Designing a minibinder against an OsmC family protein

A binder at this site must satisfy two kinds of chemistry at once. Exposed strand edges offer backbone hydrogen bonds that demand precise alignment, while a helical surface mixes nonpolar side chains with charged ones. Covering either costs the target its contacts with water, and the binder has to repay that cost.

The target is an OsmC family protein from Closterium sp. NIES-67, possibly a single domain of it: MTAAVEGGFSFTSDLAPTNGVGGTAPTPMDYAAAAVAMCTATTVRLYADRKQWSLTHIAVTVEPTTPLPHGRLPEGLRLLLRLEGPLSAEQKERLLEIAGKCPVKQMMLGKMPQAIKTTLVDT

The starting minibinder has 93 residues: SSFSFDEAVAEALRLLNGKNFEVTVRLRRYDDGGWREREFTITFEDGELRVRGPGDDRDARMMAAVFFAAMAAAVNFFDDIDDDDDFDDFDDD

Folding the sequences together gives this model.
């Protein structure tokens, strides 16, 4: 099956009405947390597909383990994984193990061999 | 070598070809003395990526970009998982 790369997908947003509280734009920290959640979901999806297991839906909730007001770094992230489909308990346990191996999560756990370094270059 | 967003998108589309794929991401953040929760649902069906959630089109485009970047990272790592299923007998995830 062939898919076009440029414009090979269409993009649609379906915005929900606000609950009247005001701005809901994601912050940079929200995007980092989303990346971990999406990498986790994708890793699990790929594995289940490889095994031909019937995973019909995956939901990932990501939240900080401690409440941190105003821009402070959280002490950690909690990921709550929900797996739907005709899966055995052993299959779910394996998928949970696989979820722990997502590379974005591993990077945040300090698997980078060097610290992030910022260098000013000639402008 | 260089990484290209277009190459990552092409790779993700190839892996999703012919599949219905839905992921719900719930983000919780503590803000101004209270918890706030945002939910994004990402669906890929028949070559169409849909992002549903609060915000405007820019927010949705950013979430889609994060989705494809995260998928490309997962694909690169996934080959290592399959080659080393016994990577860690102390896996307590």
């Amino acid at each position: 099956m062939t898919a076009a790369v440029e414009g090979g997908f269409s993009f649609t947003s379906d915005l929900a009405p606000t609950n009247g509280v005001g701005g809901t734009a994601p912050t940079p920290m929200d995007y980092a947390a989303a990346a971990v959640a999406m990498c986790t979901a994708t890793t699990v999806r790929l594995y289940a597909d490889r095994k031909q297991w019937s995973l019909t839906h995956i939901a990932v909730t990501v939240e900080p383990t401690t409440p941190l007001p105003h821009g402070r770094l959280p002490e950690g992230l909690r990921l709550l994984l929900r797996l739907e489909g005709p899966l055995s308990a052993e299959q779910k346990e394996r998928l949970l193990e696989i979820a722990g191996k997502c590379p974005v999560k591993q990077m945040m756990l300090g698997k980078m061999p060097q610290a992030i370094k910022t260098t000013l270059v000639d402008t | 070598s260089s990484f290209s967003f277009d190459e990552a998108v092409a790779e993700a589309l190839r892996l999703l070809n012919g599949k219905n794929f839905e992921v719900t991401v719930r983000l919780r953040r503590y803000d101004d003395g209270g918890w706030r929760e945002r939910e994004f649902t990402i669906t890929f069906e028949d070559g169409e990526l849909r992002v549903r959630g609060p915000g405007d089109d820019r927010d949705a485009r950013m979430m889609a970009a994060v989705f494809f970047a995260a998928m490309a990272a997962a694909v690169n790592f996934f080959d290592d998982i399959d080659d080393d299923d016994d990577f860690d007998d102390f896996d307590d995830d």

All structures and binding outcomes here come from computation, and none has been measured. Each round mutates the template, meaning the best design so far, and is compared with it. Mutations are always in the binder, and the residues they contact belong to the target.

1. Val25→Tyr/Leu49→Gln/Val51→Gln/Ala70→Thr is far inferior by the score. In the template, binder Val25 and Ala70 both touch target Met38, while binder Leu49 and Val51 pair with the target strand from Ser10 to Asp14. The variant cannot be placed reliably, so crowding and added polarity are only possible explanations.

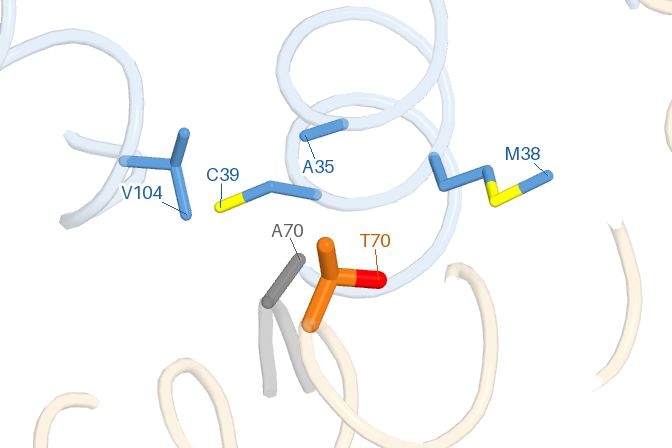
Ala70→Thr near target Ala35, Met38, Cys39 and Val104, with the old side chain gray, the new one orange and target residues blue. Here and below, any dashes link polar atoms that lie close in one sampled model; some don't hold up in repeat predictions, and the text doesn't count them.

2. Asn17→Asp/Thr24→Val/Ile42→Lys/Gly55→Pro gives an inferior score, and the template stands. The pose shifts, and strand position 24 keeps its backbone bond to target Val60 but loses the one to Ile58. Binder Lys42 still meets target Met38, bringing a charge to a nonpolar contact, which may be costly.

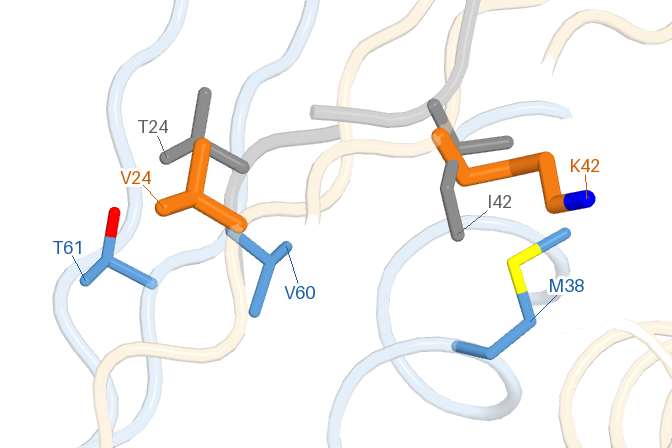
Thr24→Val and Ile42→Lys near target Met38, Val60 and Thr61, with the old binder laid onto the new pose.

3. Leu13→Met/Phe21→Met/Thr24→Ile/Phe68→Leu is superior by the score and becomes the template. On the binder's first strand, position 21 moves from target Arg45 to Ala41 and Thr42, and position 24 bonds to Val60 and Val62 instead of Ile58 and Val60. Binder Asn20 gains hydrogen bonds to target Thr56 and His57, while positions 13 and 68 stay on Phe9. Flexible methionine may let the strand settle into a better alignment.

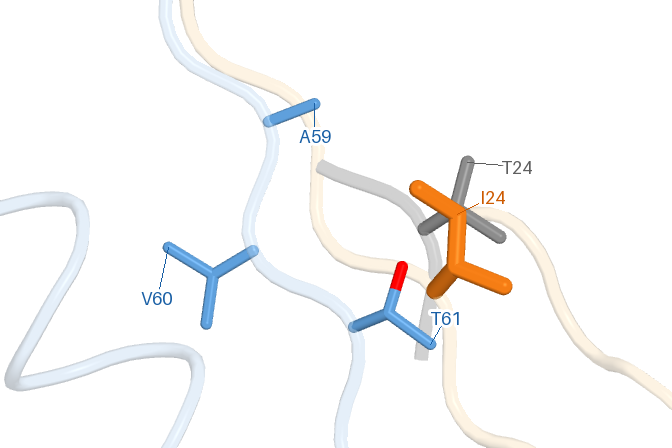
Thr24→Ile beside target Ala59, Val60 and Thr61, with the old binder laid onto the new pose.

4. With Val75→Lys/Asp83→Gln/Asp86→Leu, the score is inferior. Loop position 83 exchanges a salt bridge to target Arg50 for a hydrogen bond, and binder Lys75 places a charged side chain against target Leu46. Leu86 only grazes the target, probably too little to compensate. The template is unchanged.

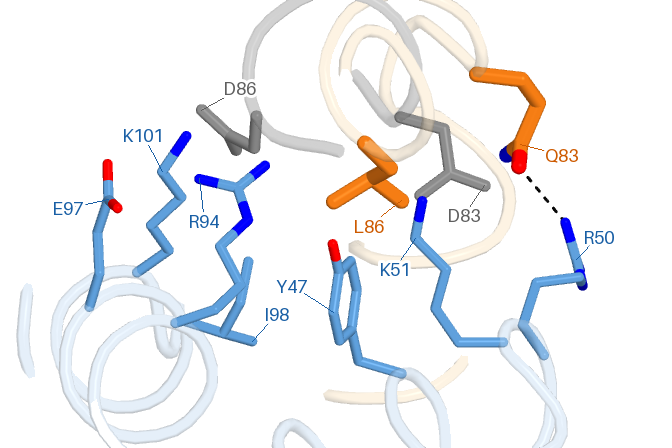
Asp83→Gln and Asp86→Leu near target Tyr47, Arg50, Arg94 and Ile98.

5. Leu49→Asn/Asp57→Val/Ile81→Trp proves inferior by the score. Binder Trp81 spreads across target Thr43, Tyr47, Ile98 and Lys101, but strand position 49 loses its backbone bond to Thr12 and its packing on Phe11. Asparagine is a poor strand former, so weakened pairing may outweigh the added surface.

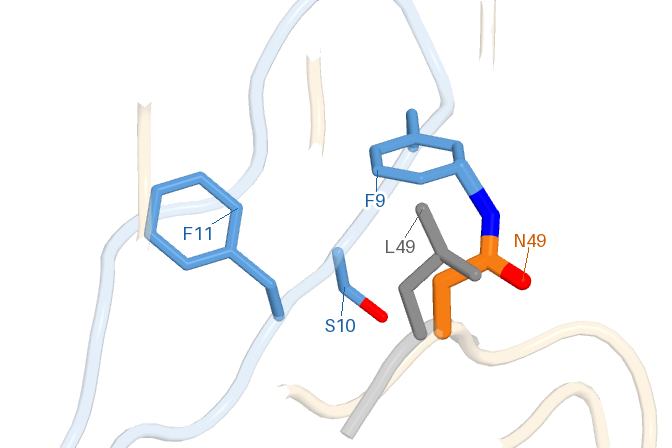
Leu49→Asn beside target Phe9, Ser10 and Phe11.

6. For Leu15→Asn/Arg52→Asn/Phe77→Val/Asp83→Glu, the score is inferior. Binder positions 52 and 83 lose salt bridges to target Asp14 and Arg50, and position 15 largely withdraws from Leu46. Glutamate preserves the charge of aspartate yet makes no lasting contact here, a reminder that reach and geometry also count.

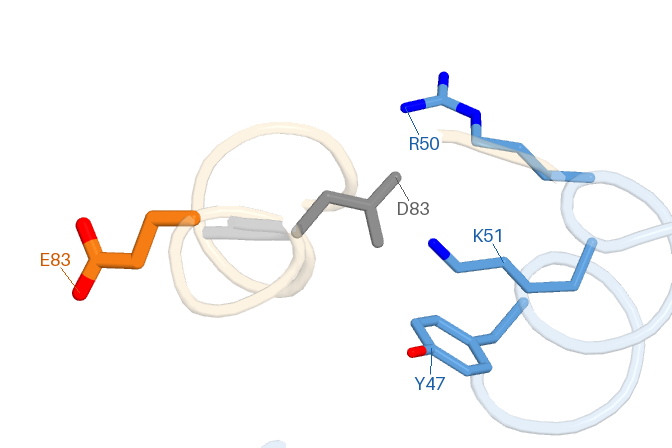
Asp83→Glu near target Tyr47, Arg50 and Lys51.

7. Glu22→Gln/Arg26→Glu/Val51→Leu/Ala64→Thr is inferior to the template by the score. Backbone pairing survives at the mutated strand positions, but binder Gln22 lacks the old links to target His57 and Arg82. At position 26, attraction to target Glu63 turns into like-charge proximity. Poorer electrostatics is a reasonable inference.

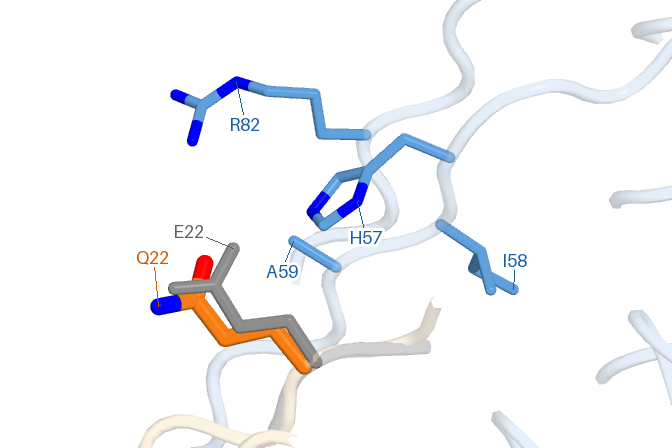
Glu22→Gln beside target His57, Ile58, Ala59 and Arg82.

8. Leu27→Met/Phe87→Leu/Asp91→Met earns a superior score and is carried forward. Strand position 27 moves from target Pro26 and Asp30 to Pro64. The binder's third helix, previously little engaged at these positions, now sets Leu87 against target Tyr47, Arg50 and Lys51, and Met91 against Tyr47, Ile98 and Lys101. Arginine and lysine have nonpolar stems, which may explain why this charged patch accepts hydrophobic partners.

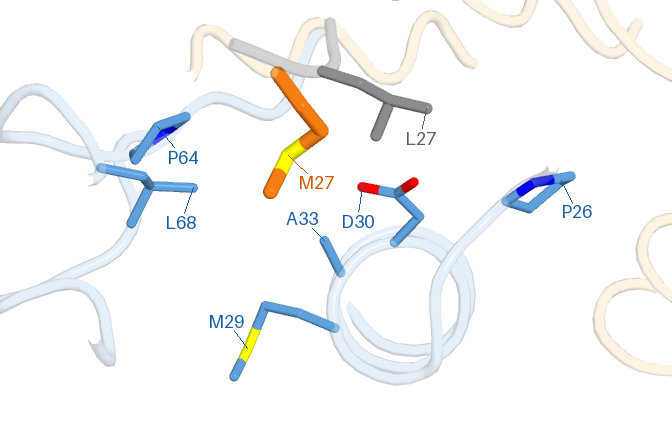
Leu27→Met near target Pro26, Asp30 and Pro64.

9. By the score, Arg26→Lys/Arg38→Val/Met63→Ile is inferior. Binder strand positions 26 and 38 give up salt bridges to target Glu63 and Asp30, although binder Arg29 picks up the latter. Helix position 63 keeps its contacts with target Pro26 and Tyr31. The contacts do not single out a cause.

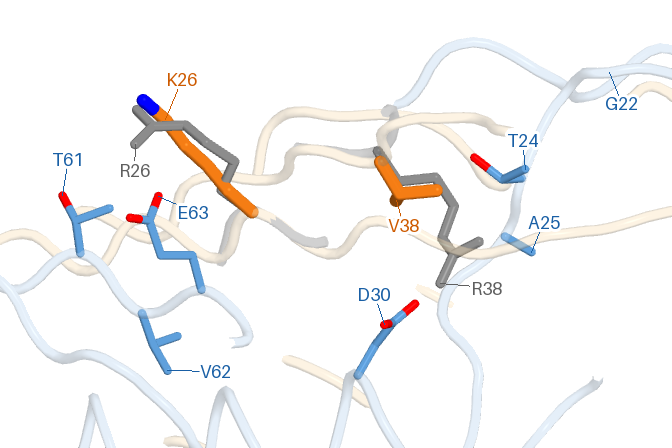
Arg26→Lys and Arg38→Val near target Thr24, Asp30, Thr61 and Glu63.

10. Lys19→Leu/Pro54→Val/Asp92→Leu yields an inferior score. Loop position 54 shifts from target Gly23 to Pro26. The two leucines pack on the target but cannot replace the salt bridges from position 19 to Asp49 and from position 92 to Arg94 and Lys101. Binder Met91 also leaves target Tyr47, suggesting a looser third helix.

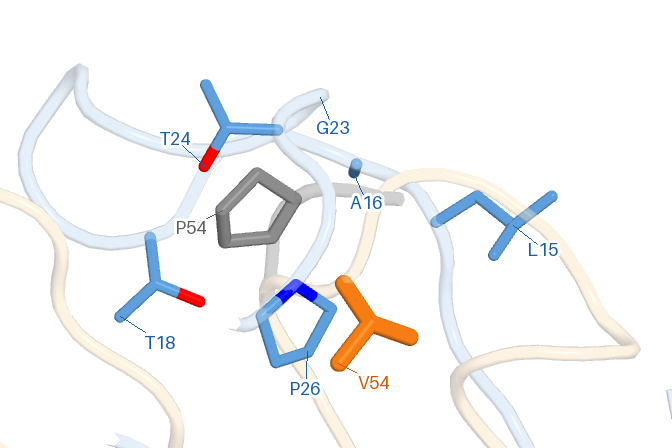
Pro54→Val near target Gly23, Thr24 and Pro26.

11. The score for Asn20→Leu/Arg36→Ala/Phe77→Leu/Leu87→Lys is inferior. Binder Leu20 trades a hydrogen bond to target His57 for a backbone bond to Ile58. Lys87 abandons the patch that leucine covered, plausibly repelled by target Arg50 and Lys51, and neighboring binder Asp88 loses its hold on Tyr47 and Lys51.

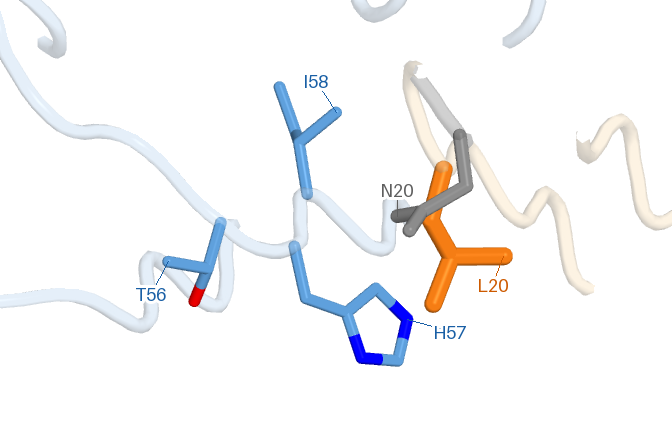
Asn20→Leu beside target Thr56, His57 and Ile58.

12. Glu22→Gln/Val23→Met/Trp35→Leu/Gly53→Phe comes out far inferior by the score. Position 22 again loses its salt bridge to target Arg82. Yet binder Met23 adds Ala41 to its contacts with Ala37 and Met38, and Phe53 gains backbone bonds and packing on Pro26. These contacts do not explain so large a drop, though the bulkier side chains could introduce strain.

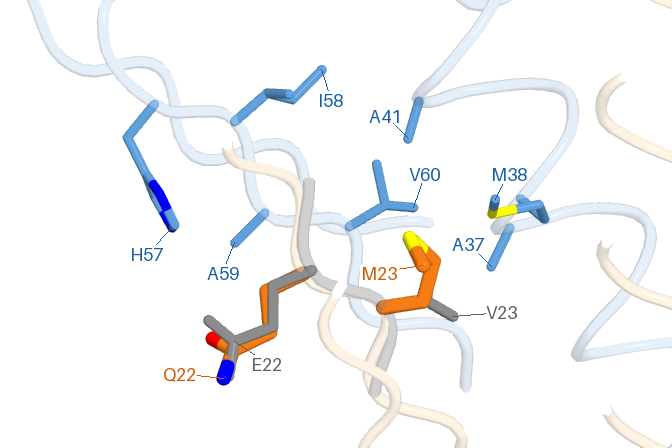
Glu22→Gln and Val23→Met near target Ala37, Met38, Ala41 and His57.

13. Val23→Ile/Arg28→Met/Leu49→Arg/Ala74→Pro scores as far inferior, and the pose shifts. Binder Ile23 reaches target Ala41, but Arg49 no longer pairs with Ser10 and Thr12, and Pro74 leaves Thr42. Proline lacks a backbone NH and may distort the binder's second helix.

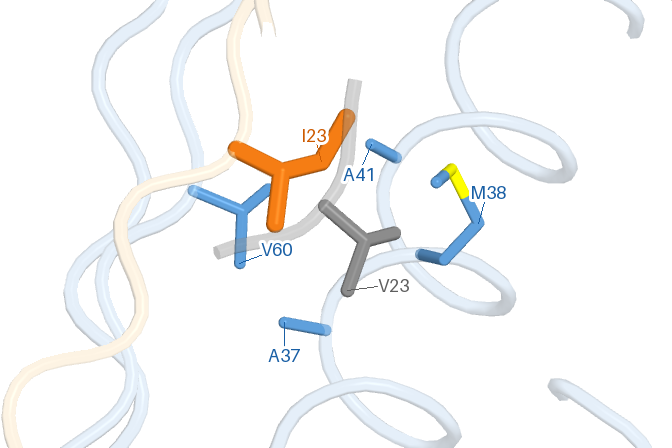
Val23→Ile near target Ala37, Met38, Ala41 and Val60.

14. Lys19→Asp/Arg26→Phe/Phe40→Leu/Leu68→Ile leaves the score about level, so the template stays. Reversing the charge at position 19 switches its salt bridge from target Asp49 to Arg45. Binder Phe26 packs on target Thr61 and Glu63 in place of a salt bridge, while the smaller Leu40 loses Pro26 and Asp30. Gains and losses may cancel.

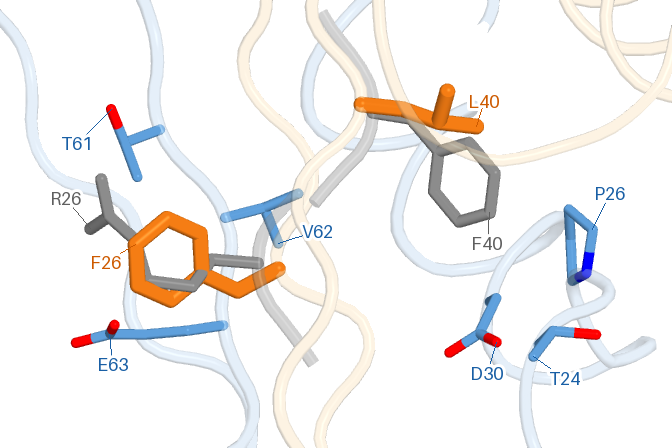
Arg26→Phe and Phe40→Leu near target Pro26, Asp30, Thr61 and Glu63.

15. With Lys19→Ile/Val25→Thr/Arg29→Ala/Asp92→Glu, the design is far inferior by the score. Binder Thr25 keeps target Val62 but loses Ala34, and its hydroxyl probably suits these nonpolar neighbors poorly. Salt bridges to target Asp49 and Lys101 disappear, and binder Glu92 approaches the like charge of target Glu97.

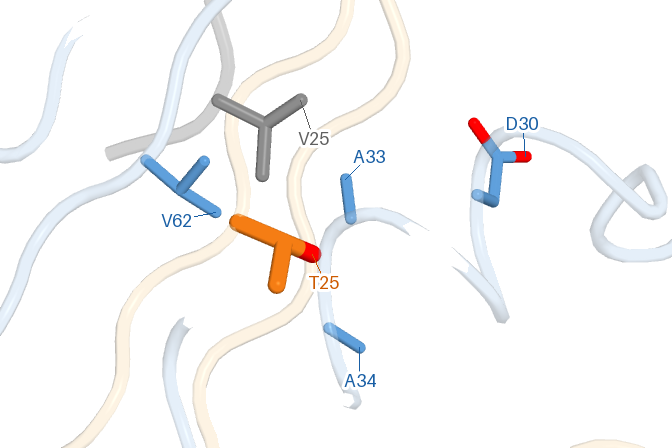
Val25→Thr near target Ala33, Ala34 and Val62.

16. Val9→Pro/Pro54→Val/Ala73→Gly/Asp92→Leu is inferior by the score. Binder Val54 again finds target Pro26, and position 92 again forfeits its salt bridges, now with no packing in return. Proline and glycine in the first two helices could also destabilize the binder itself.

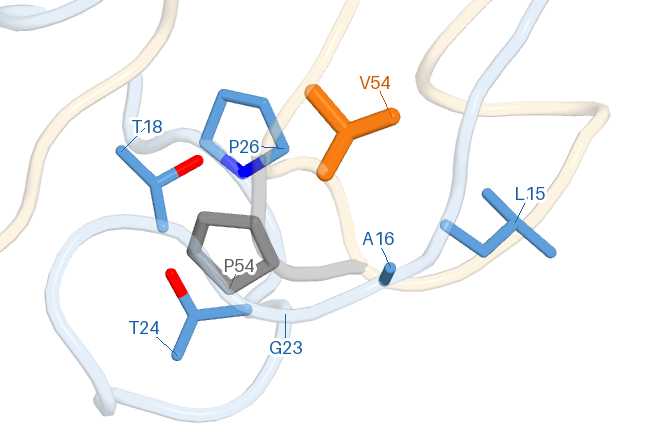
Pro54→Val with target Leu15, Gly23, Thr24 and Pro26.

17. An inferior score follows Met13→Ile/Val25→Ile/Arg50→Phe/Asp88→Pro. Both isoleucines retain their target partners, Phe9 for position 13 and Ala34 and Val62 for position 25. Binder Phe50 replaces a hydrogen bond to target Thr12 with packing. Pro88 loses the bonds to Tyr47, Lys51 and Arg94 and may also disturb the third helix.

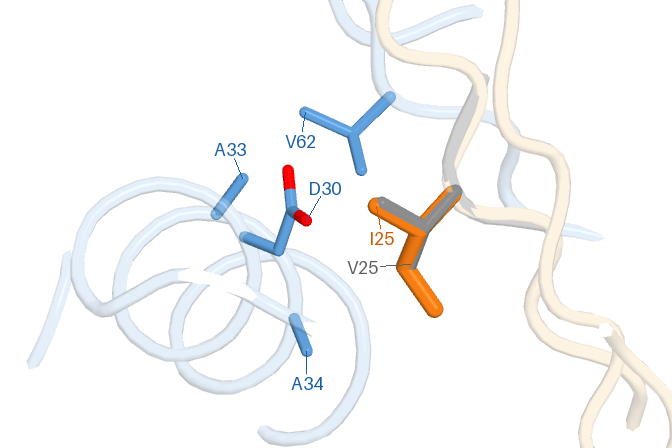
Val25→Ile near target Ala33, Ala34 and Val62.

18. Arg38→Ile/Phe40→Tyr/Ala60→Ser/Asp88→Phe makes little difference to the score and is not adopted. The hydroxyl of binder Tyr40 allows a new hydrogen bond to the backbone of target Thr24. That may offset the loss of the salt bridge from position 38 to Asp30 and of the polar network at position 88, where phenylalanine merely brushes Arg94.

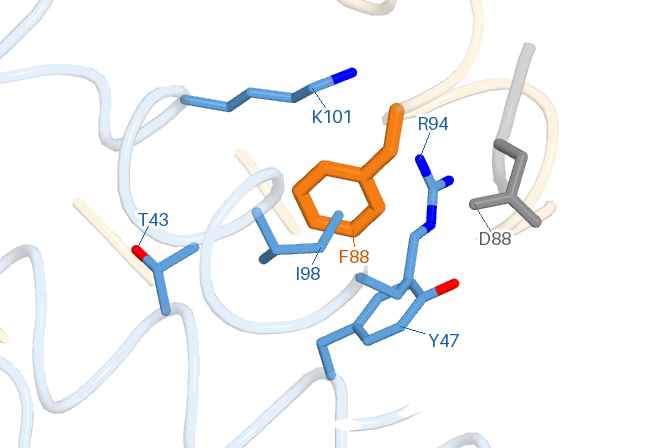
Asp88→Phe near target Tyr47, Arg94 and Lys101, with the old binder laid onto the new pose.

19. Arg26→Lys/Phe40→Tyr/Pro54→Thr/Phe67→Ile is superior by the score and becomes the template. Binder Tyr40 keeps the ring contacts with target Pro26 and Asp30 and adds hydrogen bonds to Thr24 and Ala25. Thr54 moves onto Pro26, and helix residue Ile67 touches Ala34 as well as Met38. Lys26 trades the Glu63 salt bridge for packing on Thr61, as it did in round 9, so that bridge appears dispensable. No single mutation can be credited.

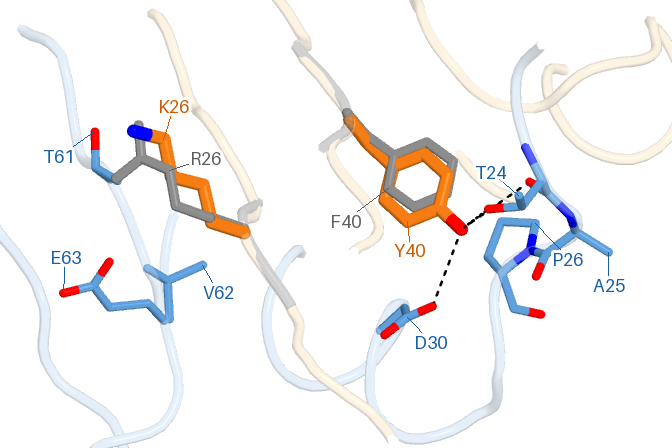
Phe40→Tyr and Arg26→Lys near target Thr24, Ala25, Pro26, Thr61 and Glu63.

The best design combines rounds 3, 8 and 19. It is far superior to the start by the score, and its interface is predicted with confidence.

Its sequence is: SSFSFDEAVAEAMRLLNGKNMEVIVKMRRYDDGGWREREYTITFEDGELRVRGTGDDRDARMMAAVILAAMAAAVNFFDDIDDDDDLDDFMDD

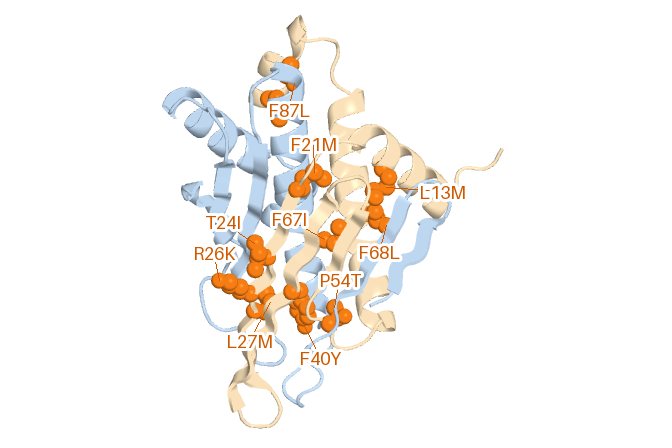
The final complex, with the target pale blue, the binder pale orange and side chains that differ from the start as orange spheres.

What does this target want? The predictions favor backbone pairing at both strand edges: binder positions 22, 24 and 26 with target Ile58 to Val62, and binder positions 47 to 53 with target Ser10 to Asp14. They favor aliphatic packing around target Ala34, Met38 and Thr42, supplied by binder Met21, Val23, Val25, Ile67, Ala70 and Ala74. Binder Met13 and Leu68 cover target Phe9, and binder Leu87 and Met91 cover the patch around target Tyr47.

Polar groups are favored where they have partners: binder Tyr40 with the target loop at Thr24, Asn20 with target His57, Glu22 with target Arg82, and Asp88 and Asp92 with the basic patch around target Arg94. Binder positions 19 and 26 appear more tolerant.

Because mutations always came in groups, the cautions are inferences. The predictions favor keeping valine at binder positions 23 and 25 and aspartate at 92, and avoiding polar residues at 49, positive charge at 87, negative charge facing target Glu63, and proline within the helices.